# Nanobody mutations against acyl carrier protein

The target is acyl carrier protein (ACP) from Mycoplasmopsis: MNTREIIIKKLQNLTKVKFNEDSLLEDLKIDSLDLAELIIEAEQAFEISIDDNKLNDVKTVKDVILLIENSN

The starting nanobody, numbered sequentially along its chain: QVQLVESGGGVVQPGRSLRLSCAASGFTSILISMGWYRQAPGKQRELVASIEILGGTTNYADSVKGRFTISRDNSKNTMYLQMNSLKPEDTAVYYCATGSLSRRTLVPETHWGQGTQVTVSS

Here is the predicted structure of the unmutated complex.
Amino acid sequence: MNTREIIIKKLQNLTKVKFNEDSLLEDLKIDSLDLAELIIEAEQAFEISIDDNKLNDVKTVKDVILLIENSN
Amino acid sequence: QVQLVESGGGVVQPGRSLRLSCAASGFTSILISMGWYRQAPGKQRELVASIEILGGTTNYADSVKGRFTISRDNSKNTMYLQMNSLKPEDTAVYYCATGSLSRRTLVPETHWGQGTQVTVSS
Repeated sequence: MNTREIIIKKLQNLTKVKFNEDSLLEDLKIDSLDLAELIIEAEQAFEISIDDNKLNDVKTVKDVILLIENSN
Repeated sequence: QVQLVESGGGVVQPGRSLRLSCAASGFTSILISMGWYRQAPGKQRELVASIEILGGTTNYADSVKGRFTISRDNSKNTMYLQMNSLKPEDTAVYYCATGSLSRRTLVPETHWGQGTQVTVSS
């Protein structure tokens, strides 16, 4: 699975809300701790280090995917 | 060391405005949330406003809705509380607080500022 597919699958496990890449994370009703754990899991799985300052700009599902992809 | 630096408190007349600032630095943890709490004499500390870092969801105490606005500067981990139409009952020590998750231990952490006094009186 590519990065995009992995992140979407992880998000699907954290919410009952159906979503697409343009969906706002806040609409998914995901616990902020679960989102933080997802980020750490992605850092470990892809052996990357995500810049904490860029987390501030994340609003949509697409933003999460791009954040992780652009940190490779 | 995590450092929270608060500013903007003071003494103002009812109906006036203040803007509080909180700058957070020194994190090795993922920042989850930032917020403002207040504690009036003889009362328990209460949540005033908070913002979730991922997704940007805001929460407000009912007593401040419509008057206070929380915001943050996306580039600096700096949070603001714009306090309009201040009332005597808003008098309290206001604390900046952050929640974070340690990458090393996966333990949630909470950090508090020293507090800044806001006094609303004639």

Every structure and binding outcome described here is computed, not measured.

## p.Gly55Asp + p.Leu101Ile + p.Arg103Gln

The binder's Gly55 makes a backbone hydrogen bond with target Val58, its Leu101 rests on target Leu33, Ala36, Glu37 and Ile40, and its Arg103 forms salt bridges with target Glu43 and Asp52. What happens when all three change?

The modelled interface deteriorates sharply, leaving no reliable pose, so the starting design remains the parent sequence. Trading positive charge for negative probably suits this acidic surface poorly.

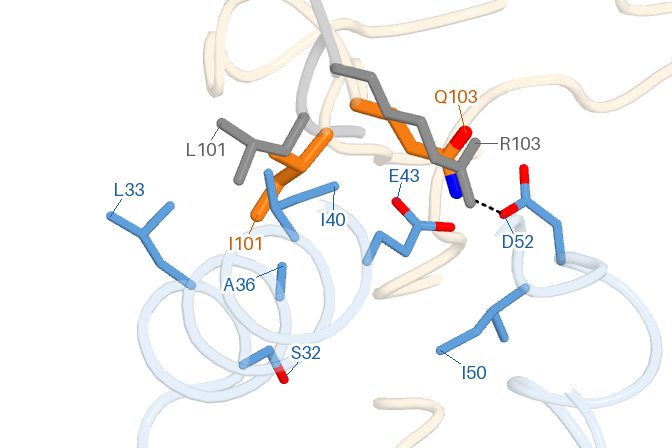
Binder p.Arg103Gln + p.Leu101Ile near target Leu33, Glu43 and Asp52, with old side chains gray, new ones orange and target residues blue. Dashes in these pictures mark polar contacts in a single prediction; the text goes by what most predictions agree on, which may be fewer bonds.

## p.Ile32Leu + p.Arg103Lys

Binder Ile32 contacts target Ser32, Leu33 and Ala36. Can close relatives replace it and the salt-bridging Arg103?

The calculation disfavors the pair and cannot place the binder confidently. Charge and hydrophobicity are preserved, suggesting that shape matters at one or both positions.

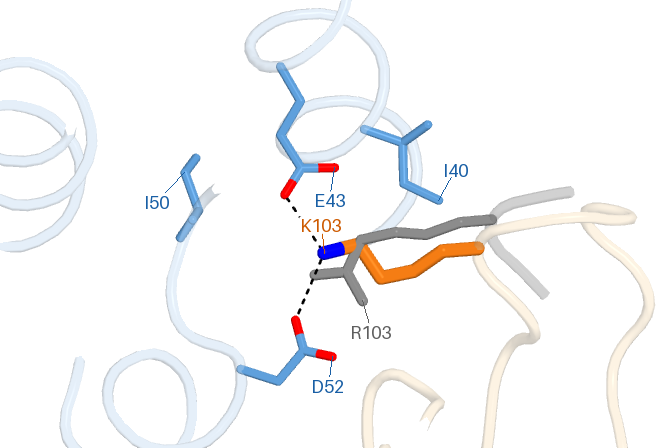
Binder p.Arg103Lys near target Glu43 and Asp52.

## p.Leu101Arg + p.Pro108Gly

Binder Leu101 and Pro108, in CDR3, both lean on target Leu33. How do arginine and glycine compare?

They are predicted to weaken binding, and the pose is uncertain. Both may remove nonpolar cover from the target helix.

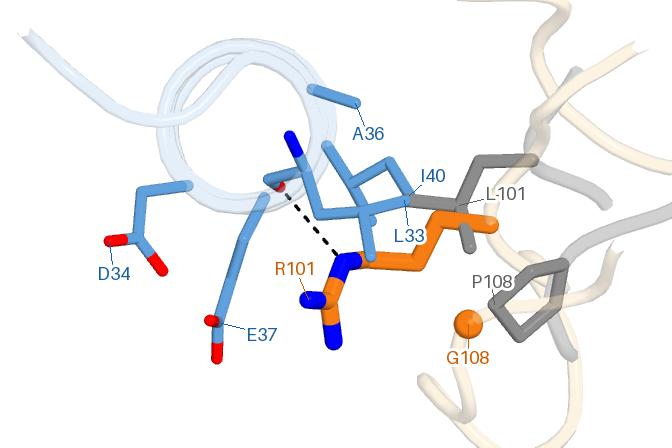
Binder p.Leu101Arg + p.Pro108Gly near target Leu33, Glu37 and Ile40.

## p.Ile32Val + p.Thr57Gly

Binder Ile32 reaches target Ala36, while binder Thr57 hydrogen-bonds to target Glu26. What does trimming both do?

The modelled interface improves, and this becomes the parent sequence. Binder Val32 keeps target Ser32 and Leu33 but releases Ala36, and the Glu26 bond disappears. These losses do not explain the gain.

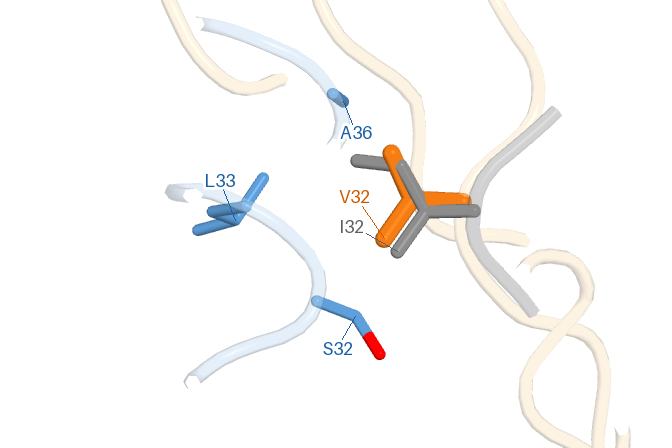
Binder p.Ile32Val near target Ser32, Leu33 and Ala36.

## p.Ile53Ala + p.Gly57Thr

Binder Ile53 only grazes target Leu55 and Asn56, as binder Gly57 does target Glu26. Do such light contacts matter?

This step is strongly disfavored, with no dependable pose. Since the starting design docks with Thr57, suspicion falls on losing Ile53, which may support the binder's CDR2 loop.

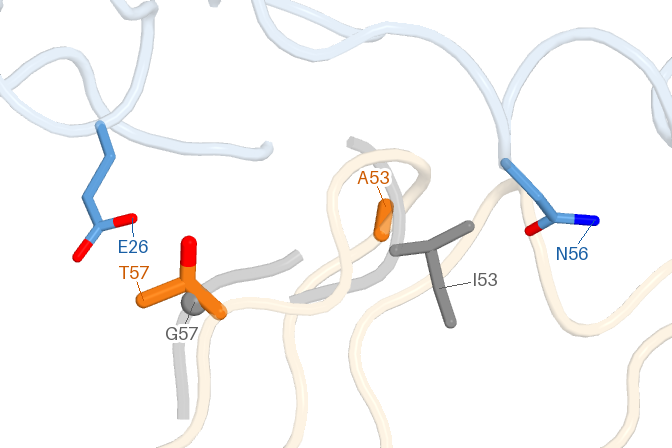
Binder p.Ile53Ala + p.Gly57Thr laid onto the parent's pose, near target Glu26 and Asn56.

## p.Leu54Val + p.Gly56Glu

Binder Leu54 sits against target Leu35, Ala36 and Leu55, whereas binder Gly56 has no steady partner. How do valine and glutamate fare?

Predicted binding weakens greatly, and no clear pose emerges. Valine may fall short of the hydrophobic patch, or glutamate may meet repulsion.

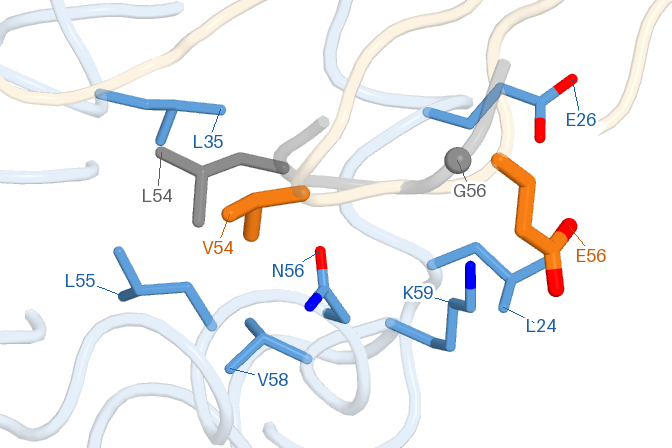
Binder p.Leu54Val + p.Gly56Glu laid onto the parent's pose, near target Glu26, Leu35 and Leu55.

## p.Leu54Ile + p.Pro108Leu

What if binder Leu54, on that same patch, becomes isoleucine while binder Pro108, on target Leu33, becomes leucine?

The calculation strongly favors this pair, which is carried forward. Binder Ile54 adds packing against target Ser32, Ile39 and Val58. Binder Val32, Glu52 and Ile54 gain backbone-mediated hydrogen bonds with target Ser32, although binder Ile30 loses packing and Leu108 makes little contact. A better fit at position 54 seems the likelier cause, but neither mutation is tested alone.

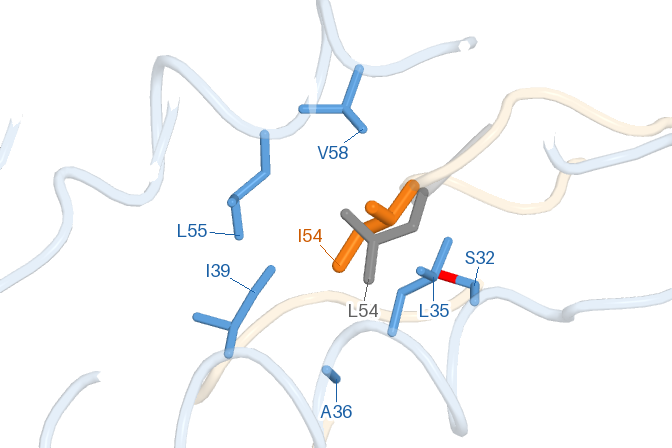
Binder p.Leu54Ile near target Ser32, Leu35, Ile39 and Val58.

## p.Glu52Ile + p.Gly56Arg + p.Arg103Lys

Binder Glu52 bonds to target Ser32 but lies near the like-charged target Asp31. Binder Gly56 skims target Val58 and Lys59. What follows from replacing both, along with the salt-bridging Arg103?

Binding is predicted to weaken greatly, with no trustworthy pose. Disrupted polar contacts may outweigh any relief from repulsion.

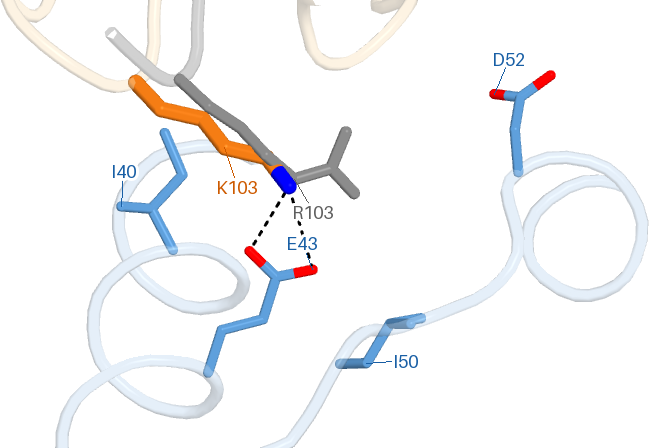
Binder p.Arg103Lys near target Ile40, Glu43 and Asp52.

## p.Ser102Thr + p.Leu106Lys

Target Ile40 is brushed by binder Ser102 and contacted more fully by binder Leu106. Do threonine and lysine suit this spot?

The modelled interface deteriorates, despite a new salt bridge from binder Lys106 to target Glu41. The hydrogen bonds from binder Val32, Glu52 and Ile54 to target Ser32 vanish, which probably costs more.

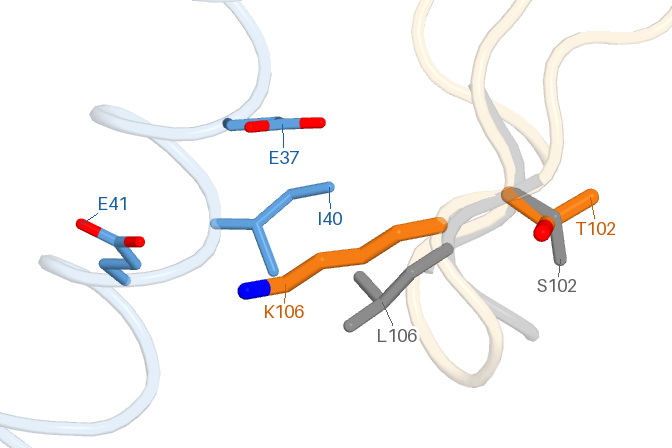
Binder p.Leu106Lys + p.Ser102Thr near target Ile40 and Glu41.

## p.Ile54Leu + p.Gly55Pro

The backbones of binder Ile54 and Gly55 bond to target Ser32 and Val58, respectively. What do leucine and proline bring?

They are disfavored by the calculation. Binder Pro55 finds target Leu25, Glu26, Ser32 and Leu35, but both bonds are lost. Proline's rigid ring and missing amide hydrogen plausibly disrupt the pairing.

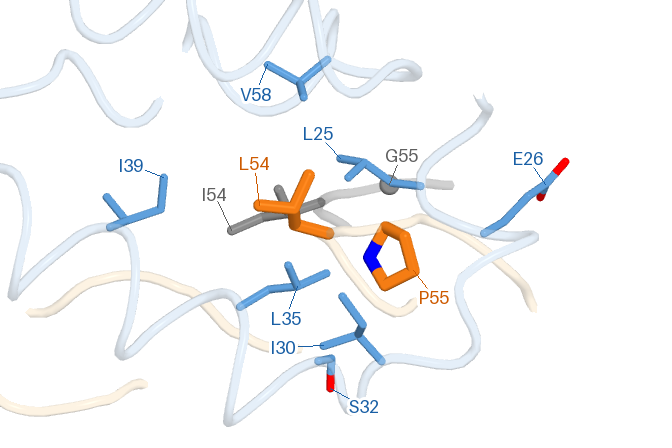
Binder p.Ile54Leu + p.Gly55Pro near target Leu25, Ser32, Leu35 and Val58.

## p.Ser29Lys + p.Leu101Gln + p.Arg103Ile

Binder Ser29 scarcely reaches target Asp52, which pairs with binder Arg103, while binder Leu101 covers the target helix. Can charge and hydrophobicity be redistributed among them?

Predicted binding falls steeply, and the pose is unresolved. The new lysine probably cannot make up for removing CDR3's arginine and leucine.

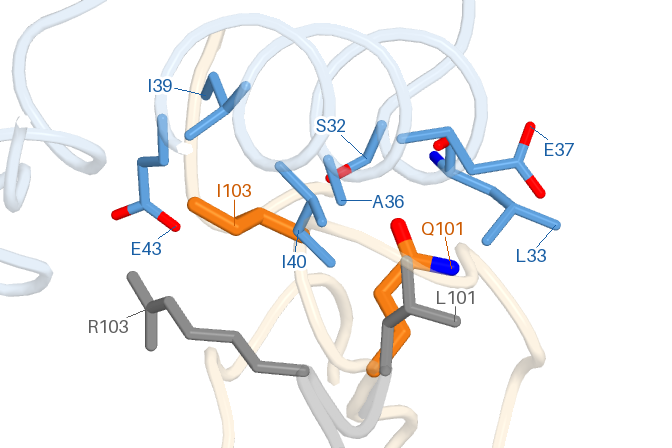
Binder p.Arg103Ile + p.Leu101Gln laid onto the parent's pose, near target Leu33, Ile40 and Glu43.

## p.Ile30Asn + p.Gly55His + p.Ser102Ile

Binder Ile30 and, faintly, Ser102 touch target Ile40, while binder Gly55 pairs with target Val58. How does replacing them turn out?

The step is heavily disfavored and yields no convincing pose. Histidine may crowd the backbone pairing, and asparagine sacrifices nonpolar surface.

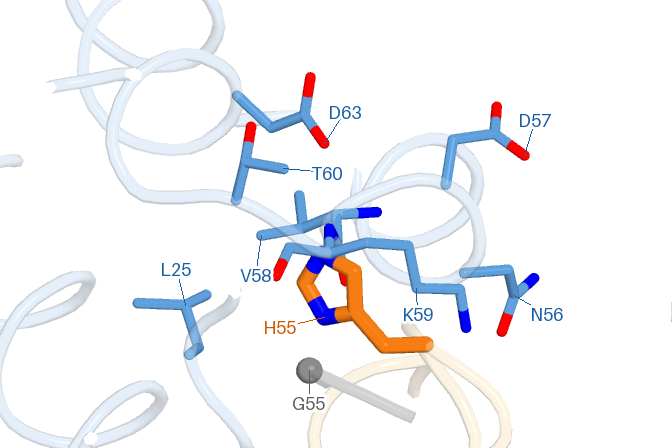
Binder p.Gly55His laid onto the parent's pose, near target Leu25, Val58 and Lys59.

## p.Ile30Trp + p.Ile53Ala

Binder Ile30 meets target Ile40, and binder Ile53 skirts target Ser32, Leu55 and Asn56. What if one grows and the other shrinks?

The modelled interface deteriorates severely, without a settled pose. This second loss with Ala53 fits a structural role for binder Ile53, though tryptophan's bulk could contribute.

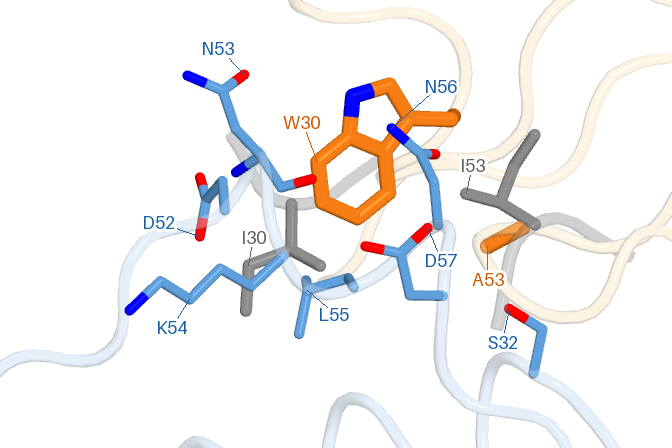
Binder p.Ile30Trp + p.Ile53Ala laid onto the parent's pose, near target Asp52, Leu55 and Asn56.

## p.Ile53Thr + p.Ile54Phe + p.Gly57Thr

Binder Ile54 fills the patch around target Leu35, while binder Ile53 and Gly57 make glancing contacts. Does an aromatic ring fit there, with threonines nearby?

The combination is predicted to weaken binding. Binder Phe54 misses target Ala36 and Ile39, and binder Val32 and Gly55 lose their backbone bonds, perhaps because the loop shifts.

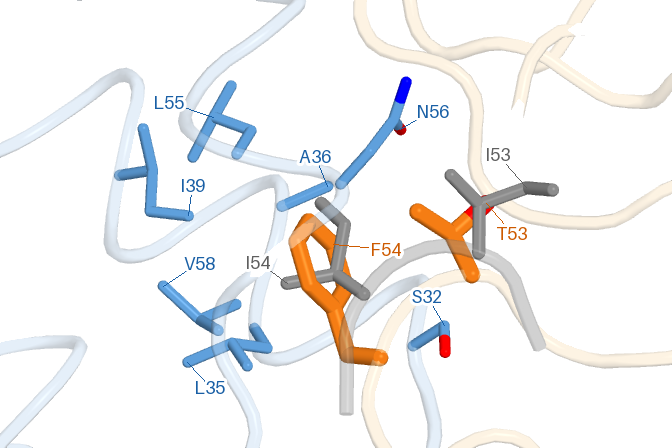
Binder p.Ile54Phe + p.Ile53Thr near target Ser32, Leu35, Leu55 and Val58.

## p.Gly56Asn + p.Leu101Ile

Binder Gly56 hardly meets the target, whereas binder Leu101 spans target Leu33, Ala36, Glu37 and Ile40. What difference do asparagine and isoleucine make?

The calculation disfavors them. The asparagine stays peripheral, and binder Ile101 loses target Ala36 and Ile40, suggesting that leucine's branching reaches along this helix better.

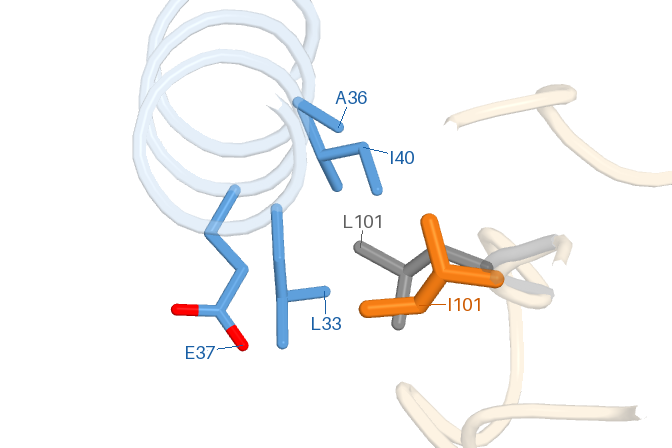
Binder p.Leu101Ile near target Leu33, Ala36, Glu37 and Ile40.

## p.Ser29Gly + p.Ser100Thr + p.Leu106Gly

The binder's Ser29 grazes target Asp52, its Ser100 has no lasting contact, and its Leu106 lies against target Ile40. What comes of changing these?

The step is predicted to strengthen binding and gives the new parent sequence. The new residues make little or no contact, but binder Ile30 gains target Ala36 and binder Leu108 settles onto target Leu33. The benefit may come indirectly, through loop shape.

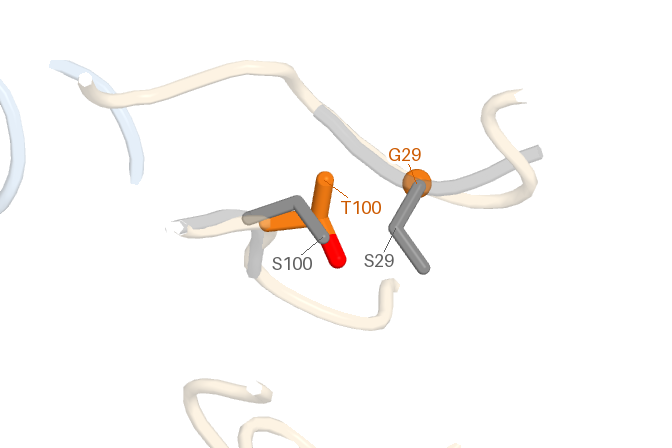
Binder p.Ser29Gly + p.Ser100Thr, with no target residue close enough to draw.

## p.Ile30His + p.Gly55Trp

Binder Ile30 now contacts target Ala36 and Ile40, and binder Gly55 still pairs with target Val58. How do rings behave here?

The modelled interface deteriorates markedly. Binder His30 hydrogen-bonds to target Glu43 and Asp52, and binder Trp55 reaches target Leu25, Ile30 and Asp31. However, the Val58 pairing goes, along with binder Val32's backbone bond and some Ile54 packing, which apparently matter more.

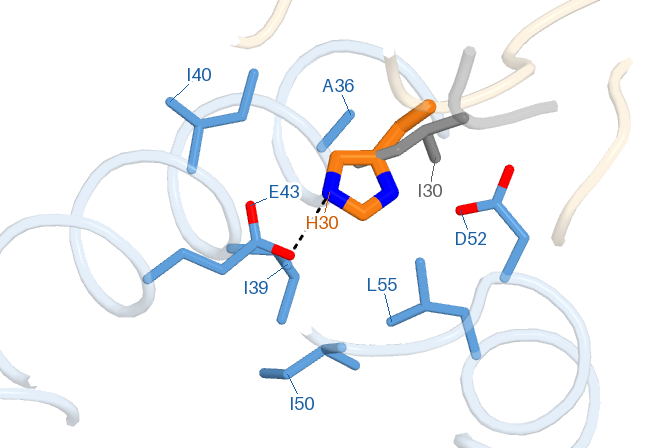
Binder p.Ile30His near target Ile40, Glu43 and Asp52.

## p.Ser33Thr + p.Glu109Pro

Neither Ser33 nor Glu109 of the binder steadily touches the target. Are they free to vary?

Together the mutations are strongly disfavored, and the binder's placement becomes uncertain. Contacts offer no explanation, though distorted loops are possible.

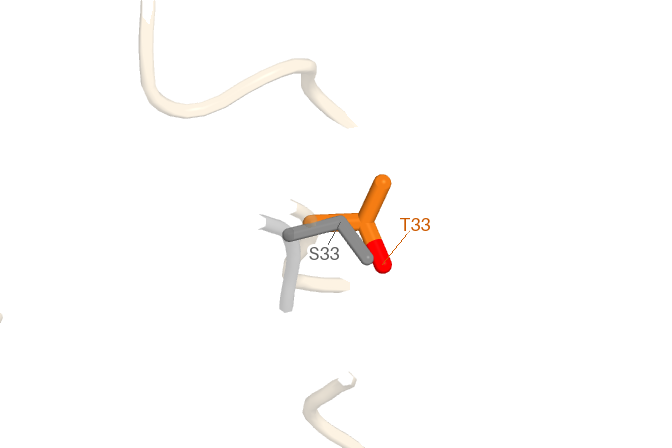
Binder p.Ser33Thr, with no target residue close enough to draw.

## p.Val32Asn + p.Ile54Leu + p.Thr58Asn

Binder Val32 and Ile54 bond to target Ser32, while binder Thr58 brushes target Glu26. What does this combination do?

Predicted binding weakens greatly. Binder Asn32 bonds to target Ser32 and Leu33, but binder positions 52, 54 and 55 lose their hydrogen bonds, suggesting that CDR2 sits less snugly.

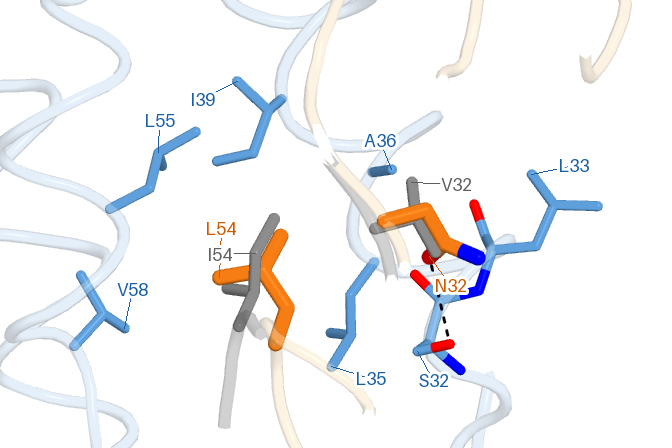
Binder p.Ile54Leu + p.Val32Asn near target Ser32, Leu33, Leu35 and Val58.

## What this target wants from a binder

The best design, strongly favored over the start by the calculation, carries p.Ser29Gly + p.Ile32Val + p.Leu54Ile + p.Thr57Gly + p.Ser100Thr + p.Leu106Gly + p.Pro108Leu.

Its sequence: QVQLVESGGGVVQPGRSLRLSCAASGFTGILVSMGWYRQAPGKQRELVASIEIIGGGTNYADSVKGRFTISRDNSKNTMYLQMNSLKPEDTAVYYCATGTLSRRTGVLETHWGQGTQVTVSS

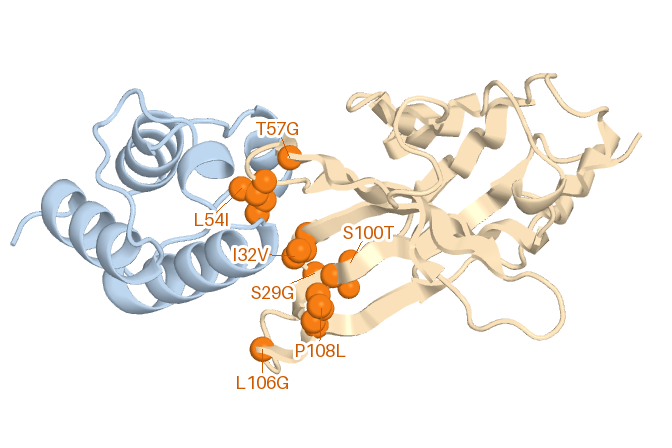
The final complex, with the target pale blue, the binder pale orange and the changed side chains as orange spheres.

The predictions favor aliphatic side chains of particular shapes: binder Ile54 against target Leu35, Ala36, Leu55 and Val58, and binder Ile30, Val32, Leu101 and Leu108 along the target helix from Ser32 to Ile40.

They also favor keeping the polar anchors. Binder Val32, Glu52 and Ile54 hydrogen-bond to target Ser32, binder Gly55 pairs with the backbone of target Val58, and binder Arg103 bridges target Glu43 and Asp52. The binder's framework Arg72 and Asn74 contact target Asn56 but are never varied.

Because mutations always come in groups, lessons about single positions remain inferences. The calculations argue against replacing binder Gly55, Leu101 or Arg103, shrinking Ile53, or adding contacts at the expense of the hydrogen bonds to target Ser32 and Val58.